# Antibody Fv variants against the RNA-binding protein KhpA: a computed interface study

## Sequences and site

Target, KhpA from Spirochaetia: MSQATDFIEYVLENIVSQPDQLKLNEIEGPEESIIEVRVADEDVGKVIGKSGSVARALRNVVNAIGLKDDANYSVEIID

Starting antibody Fv, VH then VL: VH: QVQLQESGAEVMKPGASVKISCKATGYVGRYIFFEWVKQRPGHGLEWIGEIALYDGDTYYNEKFKGKATFTADTSSNTAYMQLSSLTSEDSAVYYCARAHNEKQYWGQGTTLTVSS VL: DIELTQSPATLSVTPGDSVSLSCRASQSVLFDLHWYQQKSHESPRLLIKYARKSVSGIPSRFSGSGSGTDFTLSINSVETEDFGMYFCQQIRSLPFTFGGGTKLEIK

The predicted pose of the binder on its target:
């Protein structure tokens, strides 16, 4: 687990109503590492946020982590 | 592959209203946003606003409040933009775009001509 | 509204030249900036997402850098297919405004 995935897990387990259903999977690809995020159906809207604000904030922070790690992370919220 | 198909070109008179459609085909996730962009000849791109397909929630750029109205039909994966009280300043190419996760898809553009 | 200022307005180059296009934001947008290419009679195409991240299917000669208020799109060894318009867009703060564009044209 990268620091990026750990960060997302820490934040989301404090946002969602069903933290036991939070699952993260990191898939390393040729151009980027994809962090897949699965939550309970009722929590997907919380992870995305108004106008995508929460998802965009998560992506911004993992972009900063990726810059330091010389890596590209993308966040995919599975819906 | 995901594709966005916009409705065809329109020629309208001042004062009229027009409704532009944007239909998504291919895989379309549940939590997506349709965005609308205006481009006049020789001008840049102007972001008009967005509609969240899953709940119909909208945001309008203040410049387009009262001009643009967004709706969506989730059963057909189609977003609509209505432009009211048309003037020559509304003559432009209008793009729809879909954002889902970190991917974007753009429609082919709809040309609107408003002539007196 | 966050204003994006692109410079230069027009850039005339010969194929094989390497170029840099500038986008400056009126306030910090962090990494929340996208770059687009638009060729004549086509829709915009996403080139670089979140200031510096590559987009699948985009040639590696395109790269992005910067954060906060100053951003650069670099094209290493311009090809004839690269001529057209280039726009930046911030996605930090609604409304998600675009820059005025840079025209890349053949010298």

KhpA is a small bacterial RNA-binding protein of the KH-domain family. Every structure and every effect on binding described here was computed, not measured: the effects are likely, but remain untested predictions of a structural model. Residues marked VH or VL belong to the binder and all others to the target; each chain is numbered sequentially.

In the starting model, VH covered one side of the site. Its CDR-H1 lay against Val44, Ile48 and Asp79, its CDR-H2 met Lys50 and Ser51, and its CDR-H3 reached Arg59 and the strand from Ser74 to Ile77. VL covered the helix carrying Arg56, Asn60, Asn63, Ala64 and Leu67, with further contacts to Glu32, Asn72 and Tyr73. The site was therefore mixed: greasy patches, many polar groups, and charges of both signs.

Each trial was compared with the working design, the best found up to that point.

## Trial 1: VH N101I/VL F96I

VH Asn101, in CDR-H3, hydrogen-bonded to Arg59 and to the backbone of Ile77, and lay against Glu76. VL Phe96, in CDR-L3, stacked against Arg56. With both swaps the design was a far poorer predicted binder, and the starting design was kept. The model could not place either new side chain with confidence. Isoleucine's side chain cannot hydrogen-bond, which probably left the polar groups around VH position 101 unsatisfied.

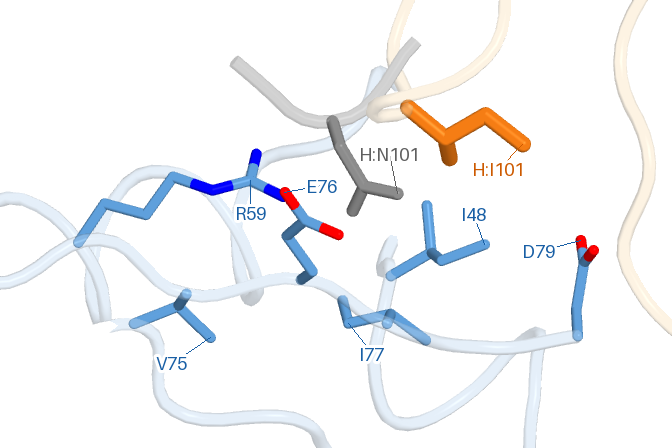
Close-up of VH N101I, with the old side chain in gray, the new one in orange and target residues Ile48, Arg59, Val75, Glu76, Ile77 and Asp79 in blue. Dashes in these pictures mark polar contacts in a single prediction; the text follows the consensus of the predictions, so the two can differ.

## Trial 2: VL S54R/R92N

VL Ser54, in CDR-L2, only grazed Glu31 and Asn72, and VL Arg92, in CDR-L3, only brushed Arg56. The double swap was a better predicted binder and became the working design. VL Arg54 formed no lasting contact in this model, VL Asn92 still just brushed Arg56, and VL Phe96 lost its packing against Arg56. The contacts therefore do not explain the gain, though removing an arginine from beside the like-charged Arg56 may have helped.

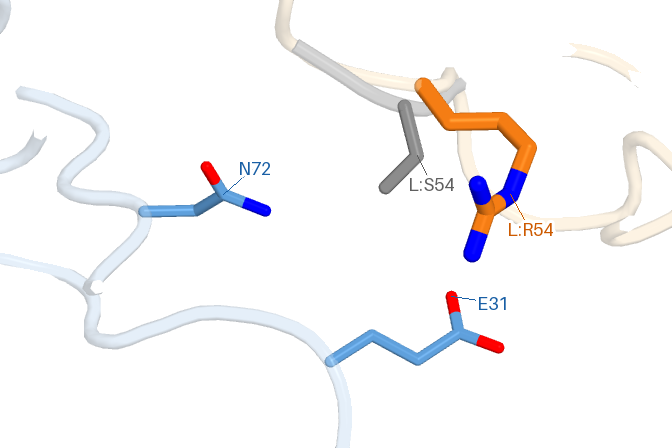
Close-up of VL S54R with target residues Glu31 and Asn72.

## Trial 3: VH K103P/VL Y50N

VH Lys103, in CDR-H3, formed a salt bridge with Glu76. VL Tyr50, in CDR-L2, packed against Arg59 and hydrogen-bonded to Asn63 through its backbone. Predicted affinity decreased, and the working design was retained. VH Pro103 touched nothing reliably, while VL Asn50 kept only the backbone bond. The neighboring VH Glu102 also lost its salt bridge with Arg59, despite a few new contacts elsewhere in VH. Proline has no charge to offer Glu76, and asparagine is smaller than tyrosine, so both swaps may have contributed.

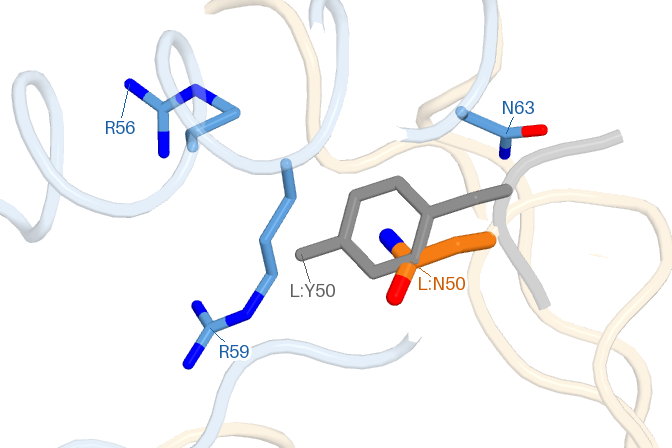
Close-up of VL Y50N with target residues Arg56, Arg59 and Asn63.

## Trial 4: VL F31H/R52H

VL Phe31, in CDR-L1, packed against Asn63, Ala64 and Leu67, with a backbone hydrogen bond to Asn60. VL Arg52, in CDR-L2, lay on Leu67 and hydrogen-bonded to the side chains of Asn63 and Asn72 and to the backbones of Asn63 and Ala71. The pair made a far poorer predicted binder and was not carried forward. Each histidine retained only packing against Leu67. Histidine is more polar than phenylalanine, so it was probably a weaker partner for the greasy Ala64 and Leu67 patch.

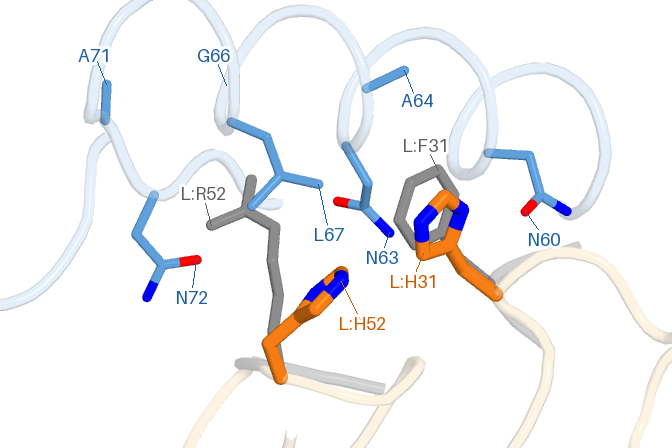
Close-up of VL R52H and VL F31H with target residues Asn60, Asn63, Ala64, Gly66, Leu67, Ala71 and Asn72.

## Trial 5: VH N101W/VL D32W/VL S56Y

VH Asn101 still held Arg59, Glu76 and the Ile77 backbone. VL Asp32, in CDR-L1, packed against Arg56 and hydrogen-bonded to Asn60, while VL Ser56, in CDR-L2, just grazed Glu31. Predicted affinity fell sharply, leaving the working design in place. None of the three new side chains settled into a trustworthy position. Three large aromatic groups probably fitted poorly where small or polar side chains had been.

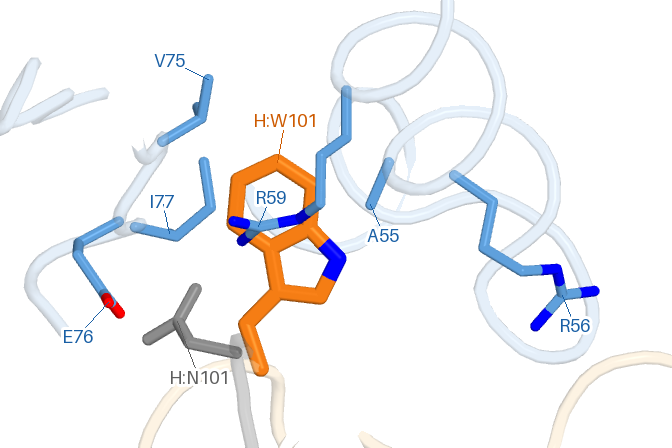
Close-up of VH N101W with target residues Ala55, Arg56, Arg59, Val75, Glu76 and Ile77.

## Trial 6: VL S56K/N92W

VL Ser56 grazed Glu31, and VL Asn92 brushed Arg56. This variant was a poorer predicted binder, so the working design stood. VL Lys56 found no lasting partner, and VL Trp92 made only glancing contact with Arg56 and Asn60. Some contacts appeared elsewhere, including a salt bridge from VH Asp57 to Lys50, while others vanished, including one between VL Arg52 and Asn63. This mixed picture does not clearly explain the loss.

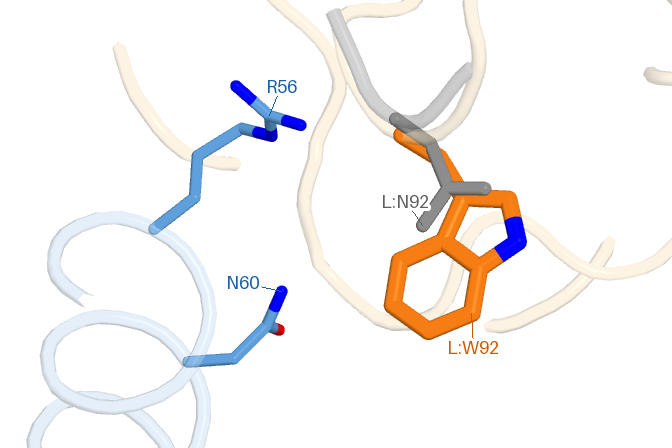
Close-up of VL N92W with target residues Arg56 and Asn60.

## Trial 7: VH R30K/VL R52F

VH Arg30, in CDR-H1, formed a salt bridge with Asp41, and met Asp79 through packing and a backbone hydrogen bond. VL Arg52 made its network with Asn63, Leu67, Ala71 and Asn72. Predicted affinity was essentially unchanged, and the working design was kept. VH Lys30 preserved both contacts with Asp79 but not the salt bridge. VL Phe52 packed against Asn63 and Leu67 without the hydrogen bonds. Greasy contact with Leu67 may have offset the lost polar ones.

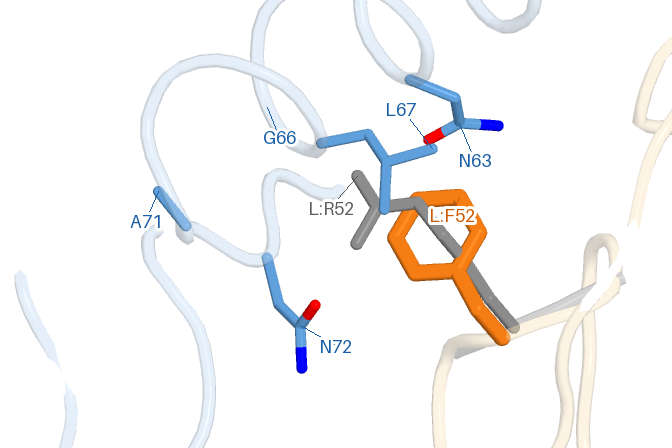
Close-up of VL R52F with target residues Asn63, Gly66, Leu67, Ala71 and Asn72.

## Trial 8: VH E102Q/VL K53R/VL F96L

VH Glu102, in CDR-H3, formed a salt bridge with Arg59, packed against Arg59 and Ser74, and hydrogen-bonded to the backbone of Val75. VL Lys53, in CDR-L2, bonded to the backbone of Tyr73, and VL Phe96 grazed Ser51 and Arg56. The triple swap was a far poorer predicted binder and was set aside. VH Gln102 kept only Ser74; VL Arg53 held Tyr73 and added Asn72; VL Leu96 reached nothing reliably. Glutamine is uncharged, so losing the charge pair with Arg59 is a plausible part of the cause.

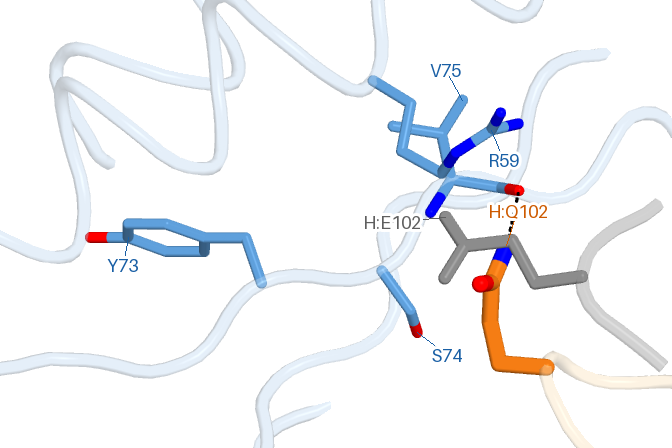
Close-up of VH E102Q with target residues Arg59, Tyr73, Ser74 and Val75.

## Trial 9: VH E50N/VH N101W/VL S56Y

VH Glu50, in CDR-H2, hydrogen-bonded to Ser51. VH Asn101 had its polar contacts with Arg59 and Ile77, and VL Ser56 its slight touch on Glu31. Predicted affinity decreased greatly, and the working design remained. VH Trp101 now packed broadly, against Val47, Ile48, Ala55, Arg59, Val75 and Ile77, but VH Asn50 and VL Tyr56 held nothing firmly, and VH Arg30 and VH Tyr31 lost their backbone bonds to Asp79. The extra greasy contact evidently did not repay the lost polar ones.

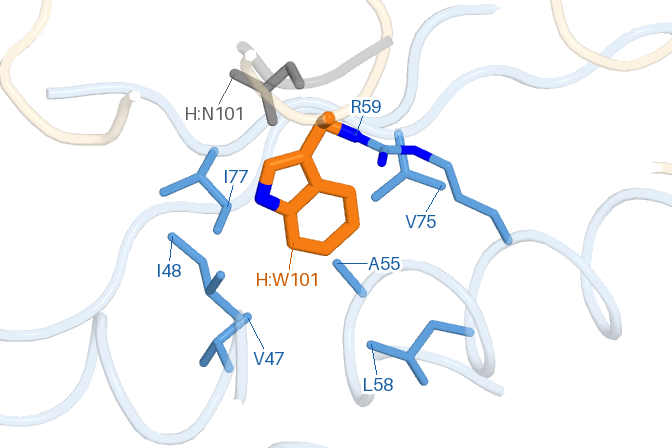
Close-up of VH N101W with target residues Val47, Ile48, Ala55, Leu58, Arg59, Val75 and Ile77.

## Trial 10: VH E102F/VL N92W/VL L94T

VH Glu102 held Arg59, Ser74 and the Val75 backbone. In CDR-L3, VL Asn92 brushed Arg56 and VL Leu94 brushed Ser51. The result was a far poorer predicted binder, and the working design was unchanged. VH Phe102 packed against Arg59 and Val75, VL Trp92 gained a backbone hydrogen bond to Arg56, and VL Thr94 still only brushed Ser51. Phenylalanine has no negative charge to pair with Arg59, a likely contributor to the loss.

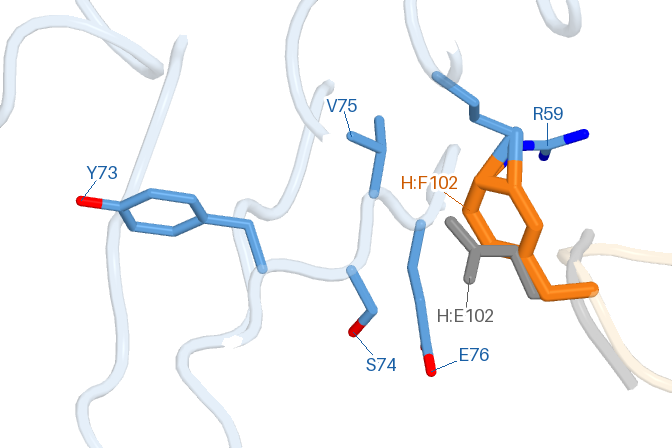
Close-up of VH E102F with target residues Arg59, Tyr73, Ser74, Val75 and Glu76.

## Trial 11: VH K103D/VH Q104V/VL R52N

VH Lys103 paired with Glu76, the adjacent VH Gln104 touched nothing reliably, and VL Arg52 held its network around Asn63 and Leu67. Predicted affinity barely moved, so the working design was kept. VH Asp103 and VH Val104 made no lasting contacts, and VL Asn52 retained a single hydrogen bond to Asn63. So many contacts lost at so little cost is something the model's contacts do not explain.

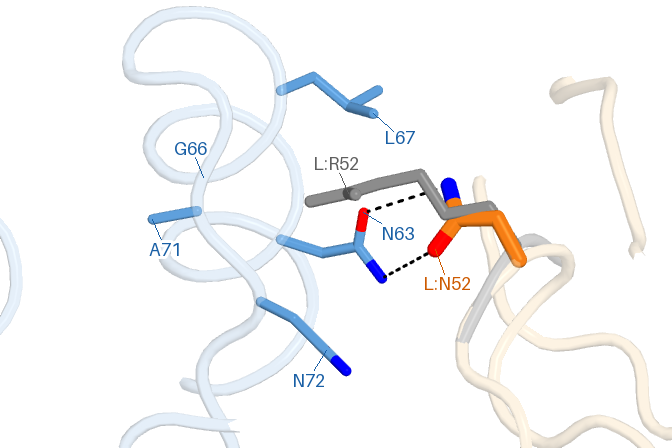
Close-up of VL R52N with target residues Asn63, Gly66, Leu67, Ala71 and Asn72.

## Trial 12: VH R30K/VL S56L

VH Arg30 bridged to Asp41 and contacted Asp79; VL Ser56 grazed Glu31. The pair was on a par with the working design in predicted affinity and was not adopted. VH Lys30 again kept Asp79 and lost Asp41, and VL Leu56 packed against Pro30. VL Arg54 now formed a salt bridge with Glu31, but VH Glu102 came close to the like-charged Glu32. These opposing changes may have roughly cancelled.

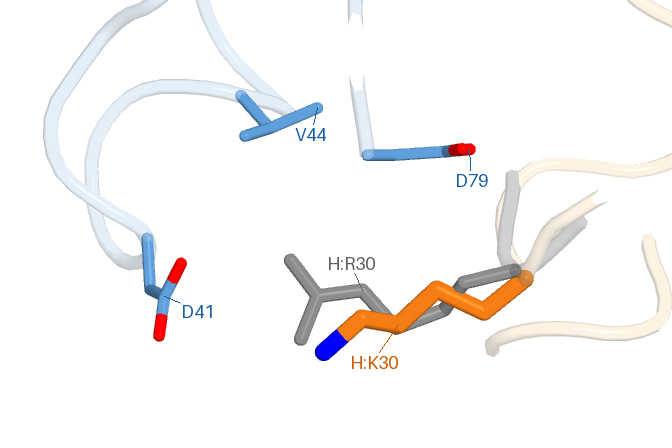
Close-up of VH R30K with target residues Asp41, Val44 and Asp79.

## Trial 13: VH R30K/VH Q104V/VL D32N

VH Arg30 contacted Asp41 and Asp79, VH Gln104 had no lasting partner, and VL Asp32 packed against Arg56 and hydrogen-bonded to Asn60. This combination was a better predicted binder and became the working design. VH Lys30 kept its Asp79 contacts without the Asp41 bridge, VH Val104 remained without a partner, and VL Asn32 reproduced both contacts of the aspartate. With no contact gained, the improvement is unexplained and cannot be assigned to any one swap.

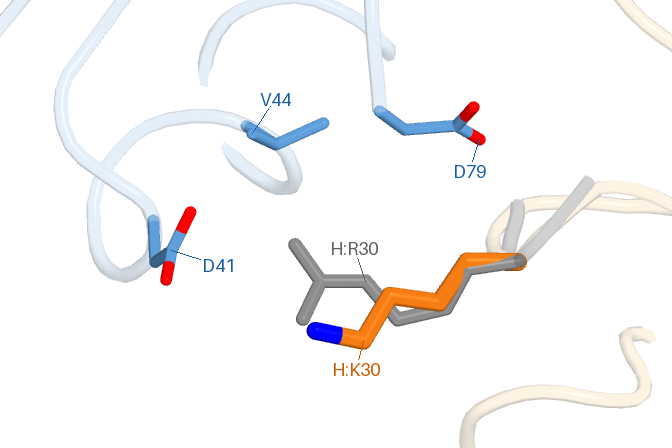
Close-up of VH R30K with target residues Asp41, Val44 and Asp79.

## Trial 14: VL L94K/F96L

VL Leu94 brushed Ser51, and VL Phe96 brushed Arg56. Predicted affinity decreased, and the working design was retained. VL Lys94 gained a hydrogen bond to Ser51, but VL Leu96 made no dependable contact. Elsewhere, VH Glu50 lost its bond to Ser51 and VL Tyr50 its packing against Arg59. The new lysine bond may simply have replaced the one from VH Glu50, giving no net benefit at Ser51.

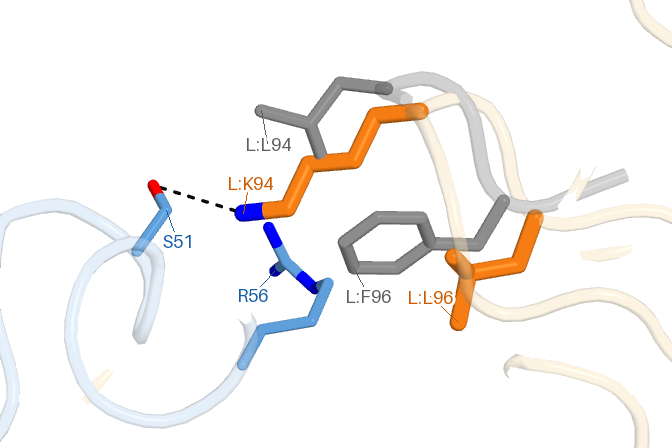
Close-up of VL L94K and VL F96L with target residues Ser51 and Arg56.

## Trial 15: VL R52K/N92Y

VL Arg52 held Asn63, Leu67, Ala71 and Asn72, while VL Asn92 brushed Arg56. The double swap was a far poorer predicted binder and was dropped. VL Lys52 merely skimmed Leu67, and VL Tyr92 made a backbone hydrogen bond to Arg56. VL Asn32 lost its packing against Arg56, and VH Glu50 its bond to Ser51. Lysine kept the positive charge but not the hydrogen bonds, so charge alone was probably not what mattered at VL position 52.

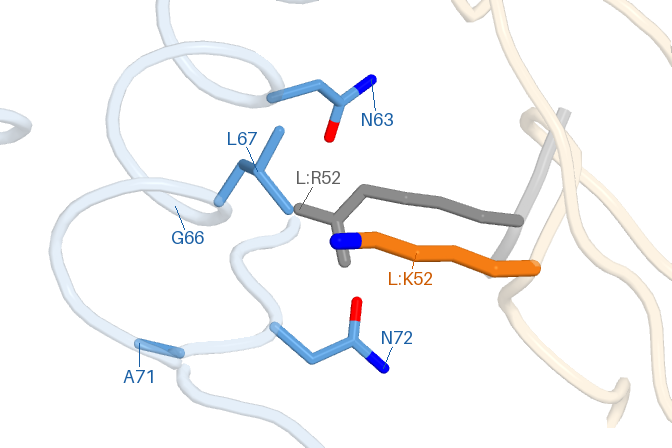
Close-up of VL R52K with target residues Asn63, Gly66, Leu67, Ala71 and Asn72.

## Trial 16: VH K103R/VL V55A

In the current working design VH Lys103 had no lasting contact, and neither did VL Val55, in CDR-L2. The pair was a better predicted binder and became the working design. VH Arg103 formed a salt bridge with Glu76, to which VH Asn101 now also hydrogen-bonded; VL Ala55 still touched nothing. Opposite charges at VH Arg103 and Glu76 offer a reasonable explanation, although the two swaps were not separated.

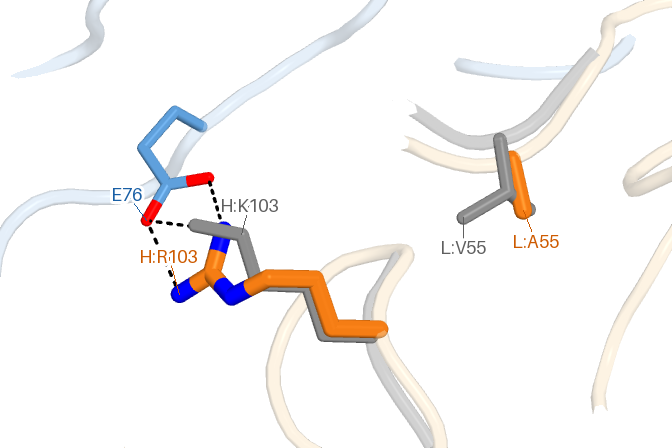
Close-up of VH K103R and VL V55A with target residue Glu76.

## Best design

The design from trial 16 was the best overall, and a far better predicted binder than the start. It carried VH R30K/K103R/Q104V and VL D32N/S54R/V55A/R92N.

Final antibody Fv, VH then VL: VH: QVQLQESGAEVMKPGASVKISCKATGYVGKYIFFEWVKQRPGHGLEWIGEIALYDGDTYYNEKFKGKATFTADTSSNTAYMQLSSLTSEDSAVYYCARAHNERVYWGQGTTLTVSS VL: DIELTQSPATLSVTPGDSVSLSCRASQSVLFNLHWYQQKSHESPRLLIKYARKRASGIPSRFSGSGSGTDFTLSINSVETEDFGMYFCQQINSLPFTFGGGTKLEIK

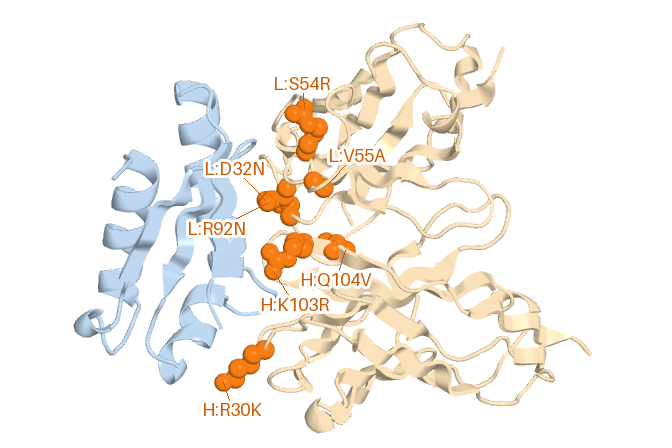
The whole final complex, with the target in pale blue, the binder in pale orange and the side chains that differ from the start as orange spheres.

## What this target wants from a binder

The predictions favored a polar, charge-matched CDR-H3. At VH position 101 they favored asparagine, which reached Arg59, Glu76 and the Ile77 backbone; every trial with isoleucine or tryptophan there lost heavily. At VH position 102 they favored glutamate opposite Arg59, since glutamine and phenylalanine both appeared in large losses. Arginine at VH position 103 suited Glu76, but the evidence was softer: proline accompanied a loss, yet aspartate accompanied no change. At VH position 30, lysine served about as well as arginine, provided Asp79 stayed in contact.

On the VL side, the predictions favored an aromatic, greasy VL Phe31 against Ala64 and Leu67, and a small polar residue at VL position 32 near Arg56 and Asn60. VL Tyr50 was best left in place. VL Arg52 made many contacts, but phenylalanine and asparagine were tolerated there in company, while histidine and lysine appeared in large losses, so its importance is unsettled. Arginine at VL position 54 sat well near the acidic Glu31.

The predictions advised against large aromatics at VL position 92, which appeared only in losing trials, and against trimming VL Phe96 to isoleucine or leucine. Nearly all of these swaps were made in combination, so each lesson is a lean rather than a proof.